# Replacements in a nanobody against a bacterial protein

The target is a bacterial large polyvalent protein-associated domain-containing protein.

Target sequence: MLTFEKVLEVFGDYLQQDPLYEVITTSHGYTLMAWEPRRNDWYKARYMETPEILMDSLLDTYANFMEDQITDNERDLTEQETDEIKRQCDLLRAKCMSK

Starting nanobody, numbered sequentially along the chain: EVQLVESGGGLVQPGGSLTLSCAASGFTLRKNIMAWYRQAPGKKRELVAGISVSGSIYYMDSVKGRFTISRDNAKNSVYLQMNSLRAEDTAVYYCATIKDPLSAALIREEDVDLWGQGTLVTVSS

The predicted pose of the binder on its target:
């Protein structure tokens, strides 16, 4: 059974590197926050009802982060780079689902 | 120009199949959550299926096992394969894109950034 603790462990190194997203605790549990650099402000907060929701959300933010790191926001990914990001996402998902 | 264009709708008998296509132009859909909605006459528009950037997939209960969403990033397109069609599936089907990855596992209509114009599916004897 997937737990919030497991998801946060698996994505811990990524979350330390990505300045656009933070996971915070509130009186209602975990919330994923998104930062907008052009506004110098948070633009969205989403309550993470289940660990599965958090995992799916972080897989998508991770994929975008990896694309930005690889391309420096100056070009499109190659097919090979796209496949590698998918592979990394699959590995992170598998780590979440392991004991 | 940024747009989504649906195709593949038509008239089909109950039990039949259709494939809907949605082609994106003016942007690359790889970084977006993609979804199919439908609206039957006199009813609210409802989420039918969604696919996230990382490949997580959602289906509404009534279409599970009959419909398959897929994306082809090389063709900048998303598809909805509809099998075992029923009269209740009659609706205008809309392609939608959501740029915000926070919506991945809880797709909300209010979060949709761009809609297609729709393609009509009619399931009738």
């Amino acid at each position: 059974m997937l737990t919030f603790e497991k998801v946060l462990e698996v994505f811990g190194d990524y979350l330390q590197q990505d300045p656009l997203y933070e996971v915070i605790t509130t009186s209602h549990g975990y919330t994923l926050m998104a930062w907008e650099p052009r506004r110098n402000d948070w633009y969205k907060a989403r309550y993470m009802e289940t660990p599965e929701i958090l995992m799916d959300s972080l897989l998508d933010t991770y994929a975008n982060f990896m694309e930005d790191q690889i391309t420096d926001n100056e070009r499109d990914l190659t097919e090979q780079e796209t496949d590698e990001i998918k592979r990394q996402c699959d590995l992170l998902r598998a780590k979440c689902m392991s004991k | 120009e940024v747009q989504l264009v649906e195709s593949g709708g038509g008239l089909v008998q109950p039990g039949g199949s259709l494939t809907l296509s949605c082609a994106a132009s003016g942007f690359t859909l790889r970084k977006n959550i993609m979804a199919w909605y439908r609206q039957a006459p006199g009813k609210k528009r409802e989420l039918v299926a969604g696919i996230s950037v990382s490949g997580s997939i959602y289906y509404m209960d009534s279409v599970k096992g009959r419909f398959t969403i897929s994306r082809d990033n090389a063709k900048n397109s998303v598809y909805l394969q509809m099998n075992s069609l029923r009269a209740e599936d009659t609706a205008v089907y809309y392609c939608a894109t959501i740029k915000d990855p926070l919506s991945a596992a809880l797709i909300r209509e209010e979060d949709v950034d761009l809609w297609g114009q729709g393609t009509l599916v009619t399931v009738s004897s």

All structures and outcomes described here are computed predictions, not measurements.

1. Problem: The claim is that P101E with L102V, both in CDR3, improves on the starting nanobody. Agree or disagree? Solution: Disagree; predicted binding is about equal. P101 rests against target D60 and T61, whereas E101 finds no steady partner. L102 reaches target Y21, L32, A34, K44 and R46, but the shorter valine keeps only L32. The contacts do not explain why these losses cost so little. The starting nanobody remains the working design.

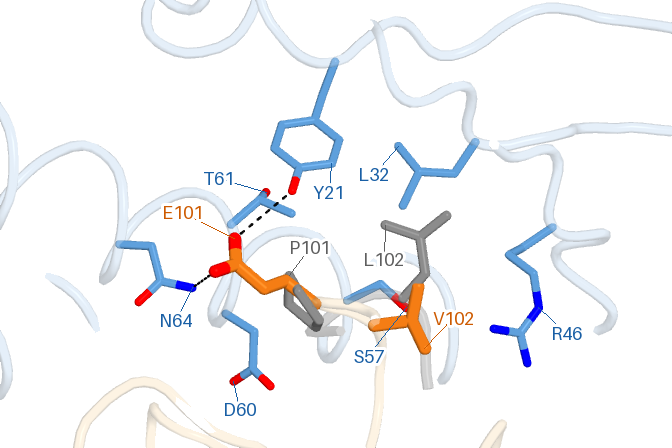
P101E and L102V near target Y21, L32, R46, D60 and T61, with old side chains gray, new ones orange and target residues blue. Each close-up shows one of several predicted models, with close polar atoms joined by dashes; the description keeps to bonds found in a majority of the models.

2. Problem: Would R108E in CDR3 likely compromise the binder's hold? Solution: Unlikely; the predicted hold stays about the same. R108 lies near the similarly positive target R46, and glutamate turns that pairing into a salt bridge. Binder A105, however, loses contact with target I53 and D56, which may offset the benefit. The replacement is not kept.

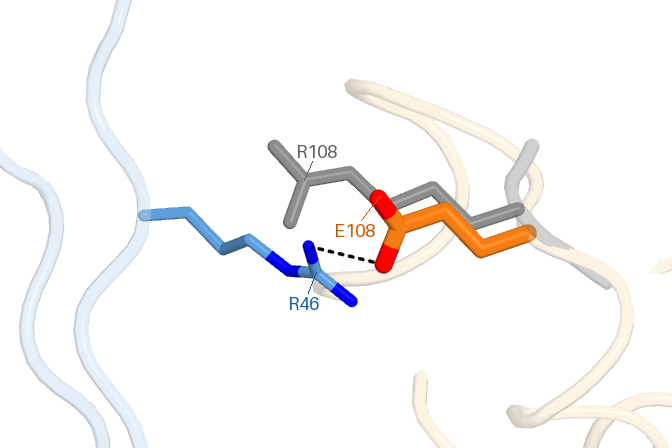
R108E beside target R46.

3. Problem: True or false: I33W in CDR1 strengthens binding. Solution: False; predicted binding is essentially unchanged. Isoleucine only grazes target D60, while the larger tryptophan lies against it. Hydrogen bonds appear elsewhere, to target Y21, K44 and N73, but CDR2 gives up others to target D56, D60 and R93, perhaps an even trade. The working design keeps I33.

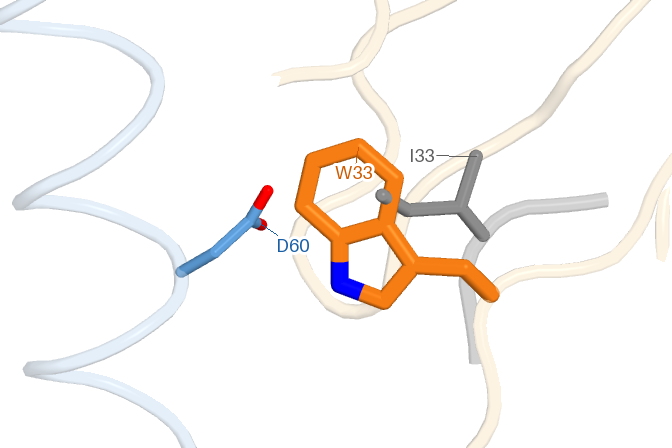
I33W beside target D60.

4. Problem: Are K31R in CDR1 and V53I in CDR2 tolerated together without loss of affinity? Solution: Yes, and predicted affinity even improves. K31 touches target E67 and forms a salt bridge with D68. Arginine bridges to both acids and also meets target N64, plausibly because its broad charged tip can span neighboring helix residues. Binder I53 contacts target D60 just as valine does. The contacts point toward arginine, but neither replacement is tested alone. Both enter the working design.

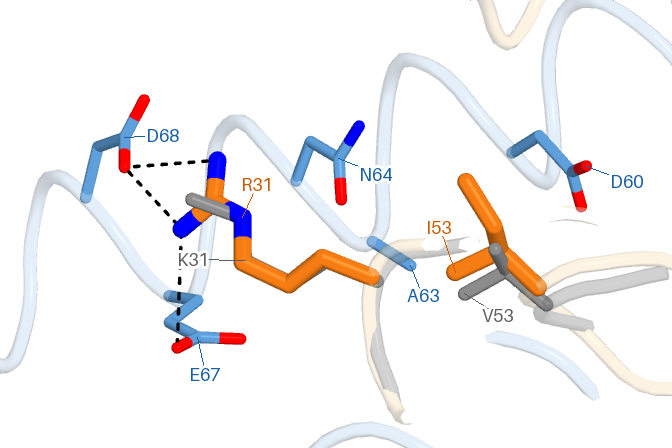
K31R and V53I with target D60, A63, N64, E67 and D68.

5. Problem: Is the binder weaker or stronger with L102I in CDR3? Solution: Stronger, as modelled. Isoleucine keeps leucine's contacts with target Y21, L32, K44 and R46, though not A34. Meanwhile, binder R31 trades its packing against target N64 for a hydrogen bond to that residue's backbone. Isoleucine's branching may suit the target's strands better, but the contacts give no clear reason. L102I is carried forward.

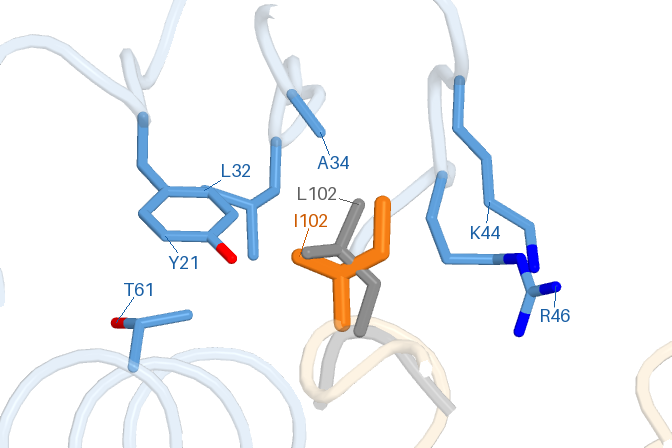
L102I among target Y21, L32, A34, K44, R46 and T61.

6. Problem: Label the CDR3 pair S103E and A104K as gain, loss or neutral for binding. Solution: A large predicted loss. S103 only brushes target K44 and R46, while glutamate forms salt bridges with both. K104 retains alanine's contact with target D60 and pairs with D56. Yet binder D111 loses its bridge to target K44, and binder L106 its backbone hydrogen bond to R46. The new pairings may displace more useful ones. Neither replacement is kept.

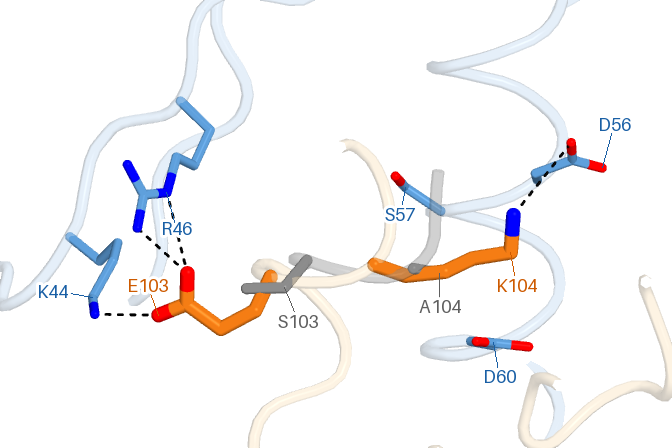
S103E and A104K with target K44, R46, D56, S57 and D60.

7. Problem: The claim is that P101H with I102E, in CDR3, outperforms the working design. Agree or disagree? Solution: Disagree; it is predicted to bind far worse. Histidine contacts target N64 instead of D60 and T61. Glutamate forms salt bridges with target K44 and R46 but abandons Y21 and L32. A charge may be a poor substitute on this partly nonpolar patch, though the histidine could also be responsible. The working design stands.

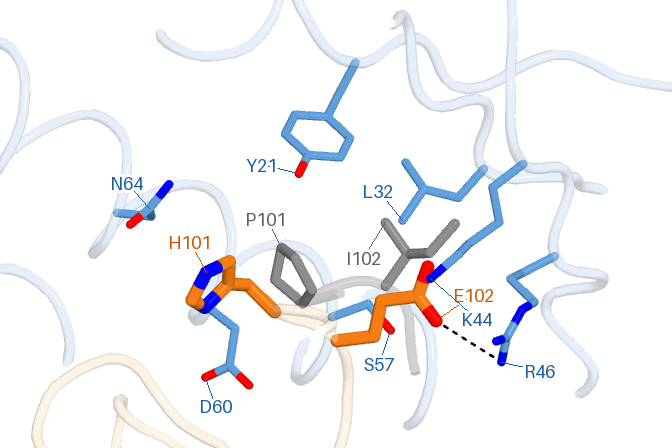
P101H and I102E near target Y21, L32, K44, R46, D60 and N64.

8. Problem: Would A105G in CDR3 likely loosen the binder's hold? Solution: Unlikely; the predicted hold tightens greatly. Alanine touches target I53, whereas glycine makes a backbone hydrogen bond to target S57. Removing the methyl group may let the loop settle closer to the helix. In CDR2, S54 also gains contact with target C89 and a backbone hydrogen bond to R93, although CDR3 gives up some contact with target Y21 and R46. A105G joins the working design.

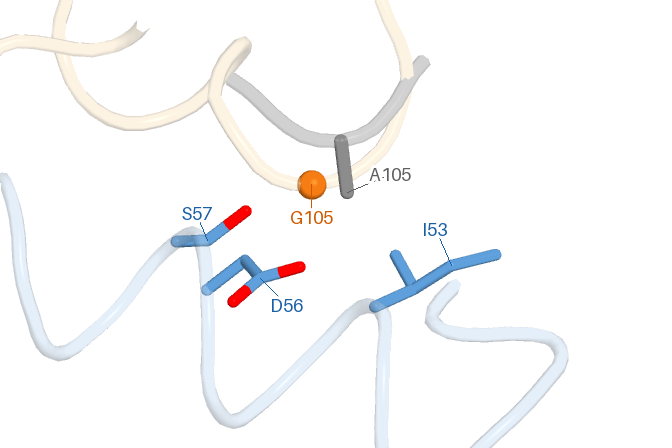
A105G beside target I53, D56 and S57.

9. Problem: True or false: D100W in CDR3 strengthens binding. Solution: False; computed binding gets much weaker. D100 hydrogen-bonds to target Y43 and forms a salt bridge with K44. Tryptophan sacrifices both to spread over target Y21, L32, A34, K44 and R46. Binder I102 already serves much of that patch, so the ring may add too little to repay the lost polar contacts. D100 stays.

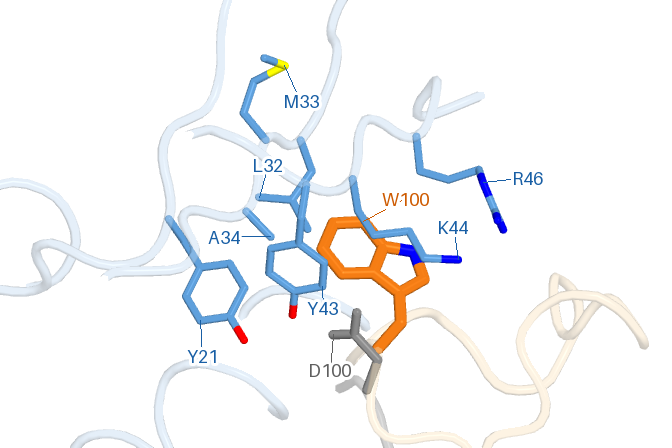
D100W among target Y21, L32, A34, Y43, K44 and R46.

10. Problem: Are G105S and D111R, both in CDR3, tolerated without loss of affinity? Solution: No, predicted affinity falls sharply. Serine loses glycine's backbone bond to target S57 and only skims D56. D111 forms salt bridges with target K44 and R46, whereas arginine puts a positive charge beside R46. Either change could hurt, and their shares cannot be separated. Both are dropped.

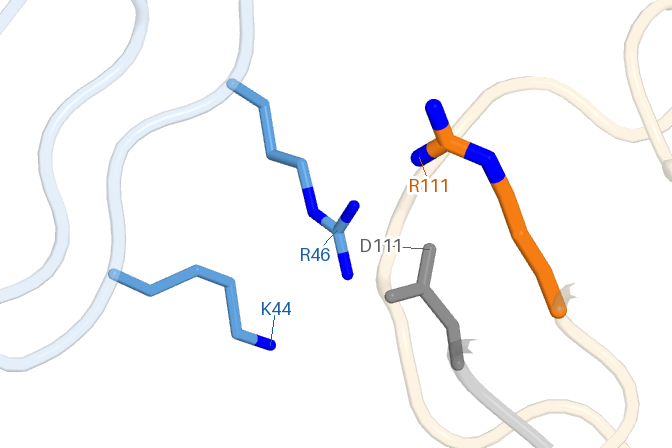
D111R beside target K44 and R46.

11. Problem: Is the binder weaker or stronger with S52H in CDR2? Solution: Much weaker, by prediction. Like serine, histidine hydrogen-bonds to target D60, and it also presses against that residue. However, the backbone bonds from binder S54 to target R93 and from binder I102 to target S57 disappear. The bulkier ring may nudge the surrounding loops out of position. S52 is retained.

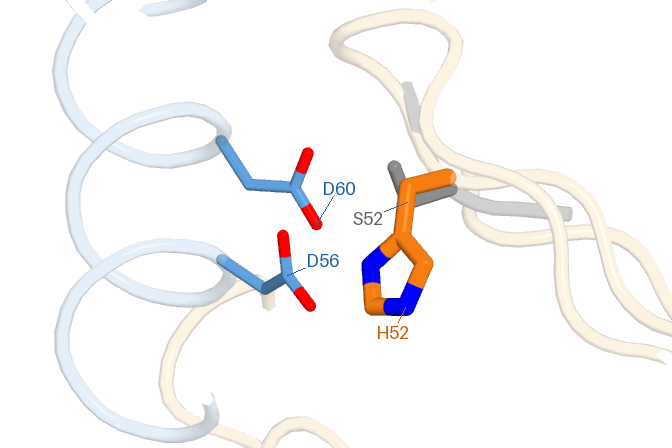
S52H with target D56 and D60.

12. Problem: Label S103D with G105Y, in CDR3, as gain, loss or neutral. Solution: A large loss in modelled binding. Aspartate exchanges serine's hydrogen bond to target R46 for salt bridges with K44 and R46. Tyrosine leans on target I53 but lacks glycine's backbone bond to S57. Binder I102 also loses its bond to target S57, and binder S54 its bonds to R93. The added charge pairing apparently cannot compensate, and the working design is unchanged.

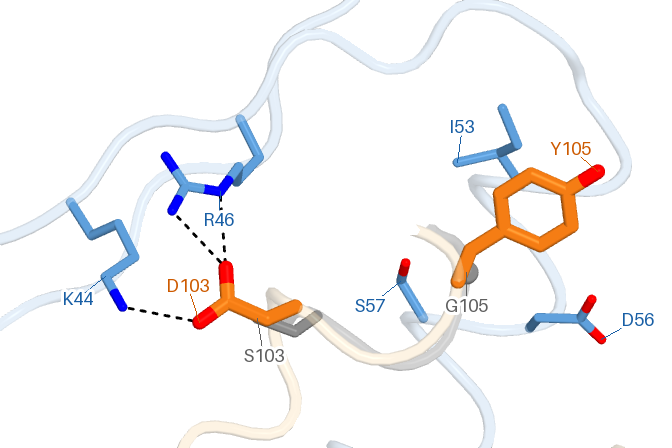
S103D and G105Y with target K44, R46, I53, D56 and S57.

13. Problem: The claim is that I33H in CDR1 makes a better binder. Agree or disagree? Solution: Disagree; predicted binding is far worse. Histidine sits against target D60, which isoleucine hardly reaches, but binder S54 loses its hydrogen bonds to target R93 and binder R31 its contact with N64. Size alone is a doubtful explanation, since tryptophan is neutral here in the starting design. The working design may have more to lose, and it keeps I33.

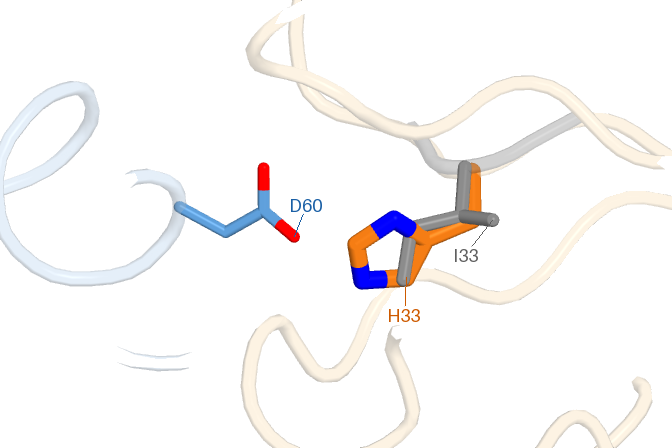
I33H beside target D60.

14. Problem: Would G55D in CDR2 with P101Y in CDR3 likely compromise the hold? Solution: Yes, the predicted hold weakens severely. G55 scarcely meets target R93, while aspartate forms a salt bridge with target K86. Tyrosine keeps proline's contacts with target D60 and T61 and adds N64. Hydrogen bonds are lost from binder S54 to target R93 and from binder D100 to target Y43. Glycine and proline often set loop shape, so either replacement may distort the fit. Neither is adopted.

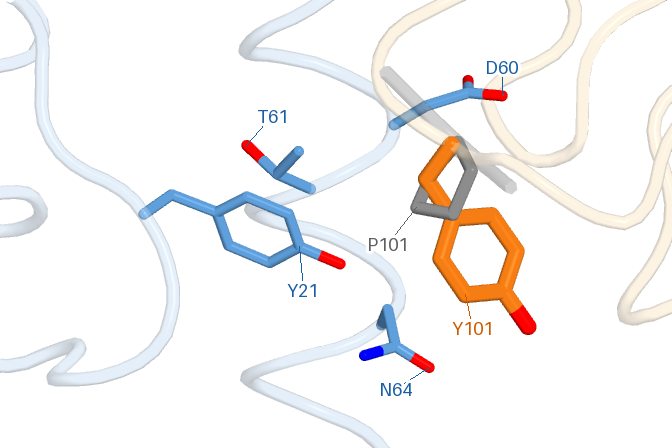
P101Y near target Y21, D60, T61 and N64.

15. Problem: True or false: P101F alone, in CDR3, strengthens binding. Solution: False; modelled binding is much weaker. Phenylalanine keeps target T61 but leaves D60 for Y21, L32, A34, K44 and R46, while binder S54 loses its bonds to target R93. Every design with an aromatic ring here fares badly, whereas the one with glutamate is neutral, suggesting that ring bulk matters more than the absence of proline. P101 remains.

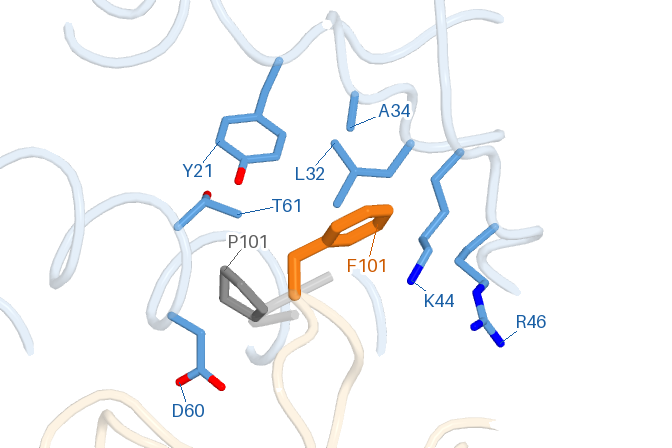
P101F among target Y21, L32, A34, K44, R46, D60 and T61.

16. Problem: Is A104N in CDR3 tolerated without loss of affinity? Solution: No, computed affinity drops steeply. Alanine simply rests on target D60, while asparagine hydrogen-bonds to it and to the backbone of target D56. In exchange, binder I102 loses its backbone bond to target S57, and binder S54 its bonds to R93. Making room for the larger side chain probably costs more than it returns. A104 is kept.

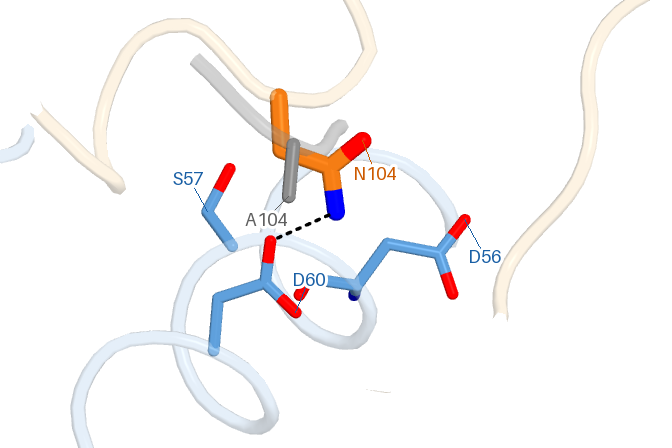
A104N beside target D56, S57 and D60.

17. Problem: Is the binder weaker or stronger with G105N in CDR3? Solution: It is predicted to be far weaker. Asparagine contacts target I53 and hydrogen-bonds to D56, but binder positions 102 and 105 both lose their backbone bonds to target S57. Binder A104 also leaves target D60. A side chain here seems to prop the loop away from the helix. The replacement is set aside.

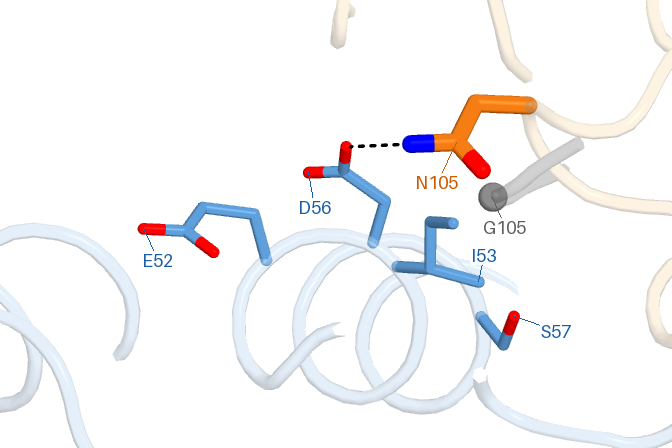
G105N with target E52, I53, D56 and S57.

18. Problem: Label G105Y alone, in CDR3, as gain, loss or neutral. Solution: A large predicted loss. Tyrosine again swaps the backbone bond to target S57 for contact with target I53, and binder S54 loses its contacts with target C89 and R93. G105Y is therefore damaging even without S103D, consistent with there being little room here. The working design keeps glycine.

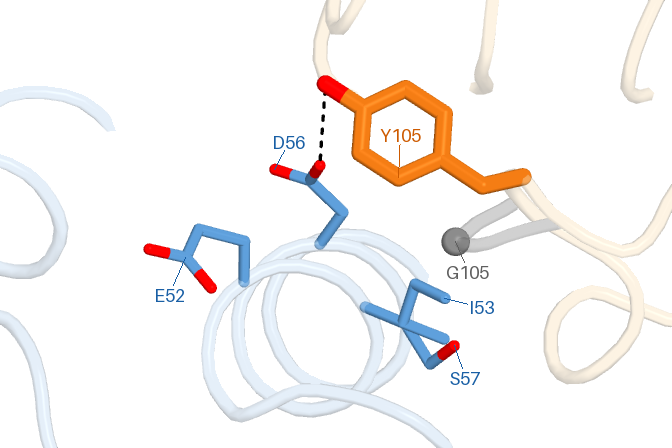
G105Y with target E52, I53, D56 and S57.

The best design overall carries K31R, V53I, L102I and A105G. It is predicted to bind far better than the starting nanobody, and its interface is modelled with confidence.

Its sequence: EVQLVESGGGLVQPGGSLTLSCAASGFTLRRNIMAWYRQAPGKKRELVAGISISGSIYYMDSVKGRFTISRDNAKNSVYLQMNSLRAEDTAVYYCATIKDPISAGLIREEDVDLWGQGTLVTVSS

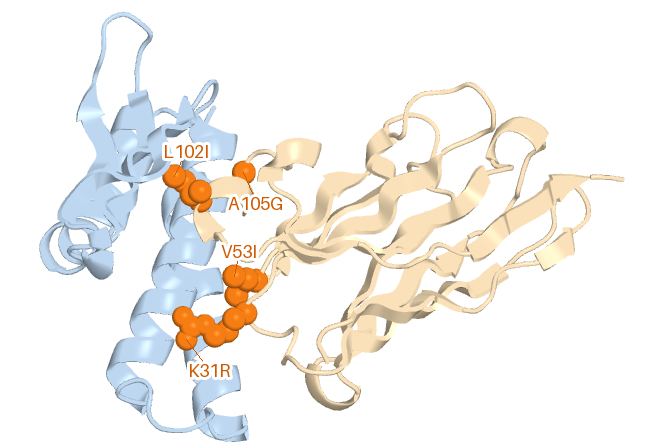
The whole final complex, with the target pale blue, the binder pale orange and side chains that differ from the start as orange spheres.

Along the target's acidic helical face, the predictions favor positive side chains in CDR1 and small polar ones in CDR2. Binder R30 pairs with target E67, and R31 with both E67 and D68. Binder serines 52, 54 and 56 supply hydrogen bonds to target D56, D60 and R93, while binder I53 rests on D60.

In CDR3, they favor a compact loop: proline at 101, alanine at 104 and, most clearly, glycine at 105, whose backbone bonds to target S57. Facing the target's strands, they prefer a branched nonpolar isoleucine at 102 against target L32, K44 and R46, with binder D100 and D111 answering the positive charges there.

The predictions argue against any side chain at binder position 105, aromatic rings at 100 or 101, histidine at 33 or 52, and larger residues at 104. Acids at 55, 102 or 103 and arginine at 111 are also suspect, though they appear only in paired replacements. Extra salt bridges or broader packing do not ensure better predicted binding, especially when the hydrogen bonds to target S57 or R93 are lost in return.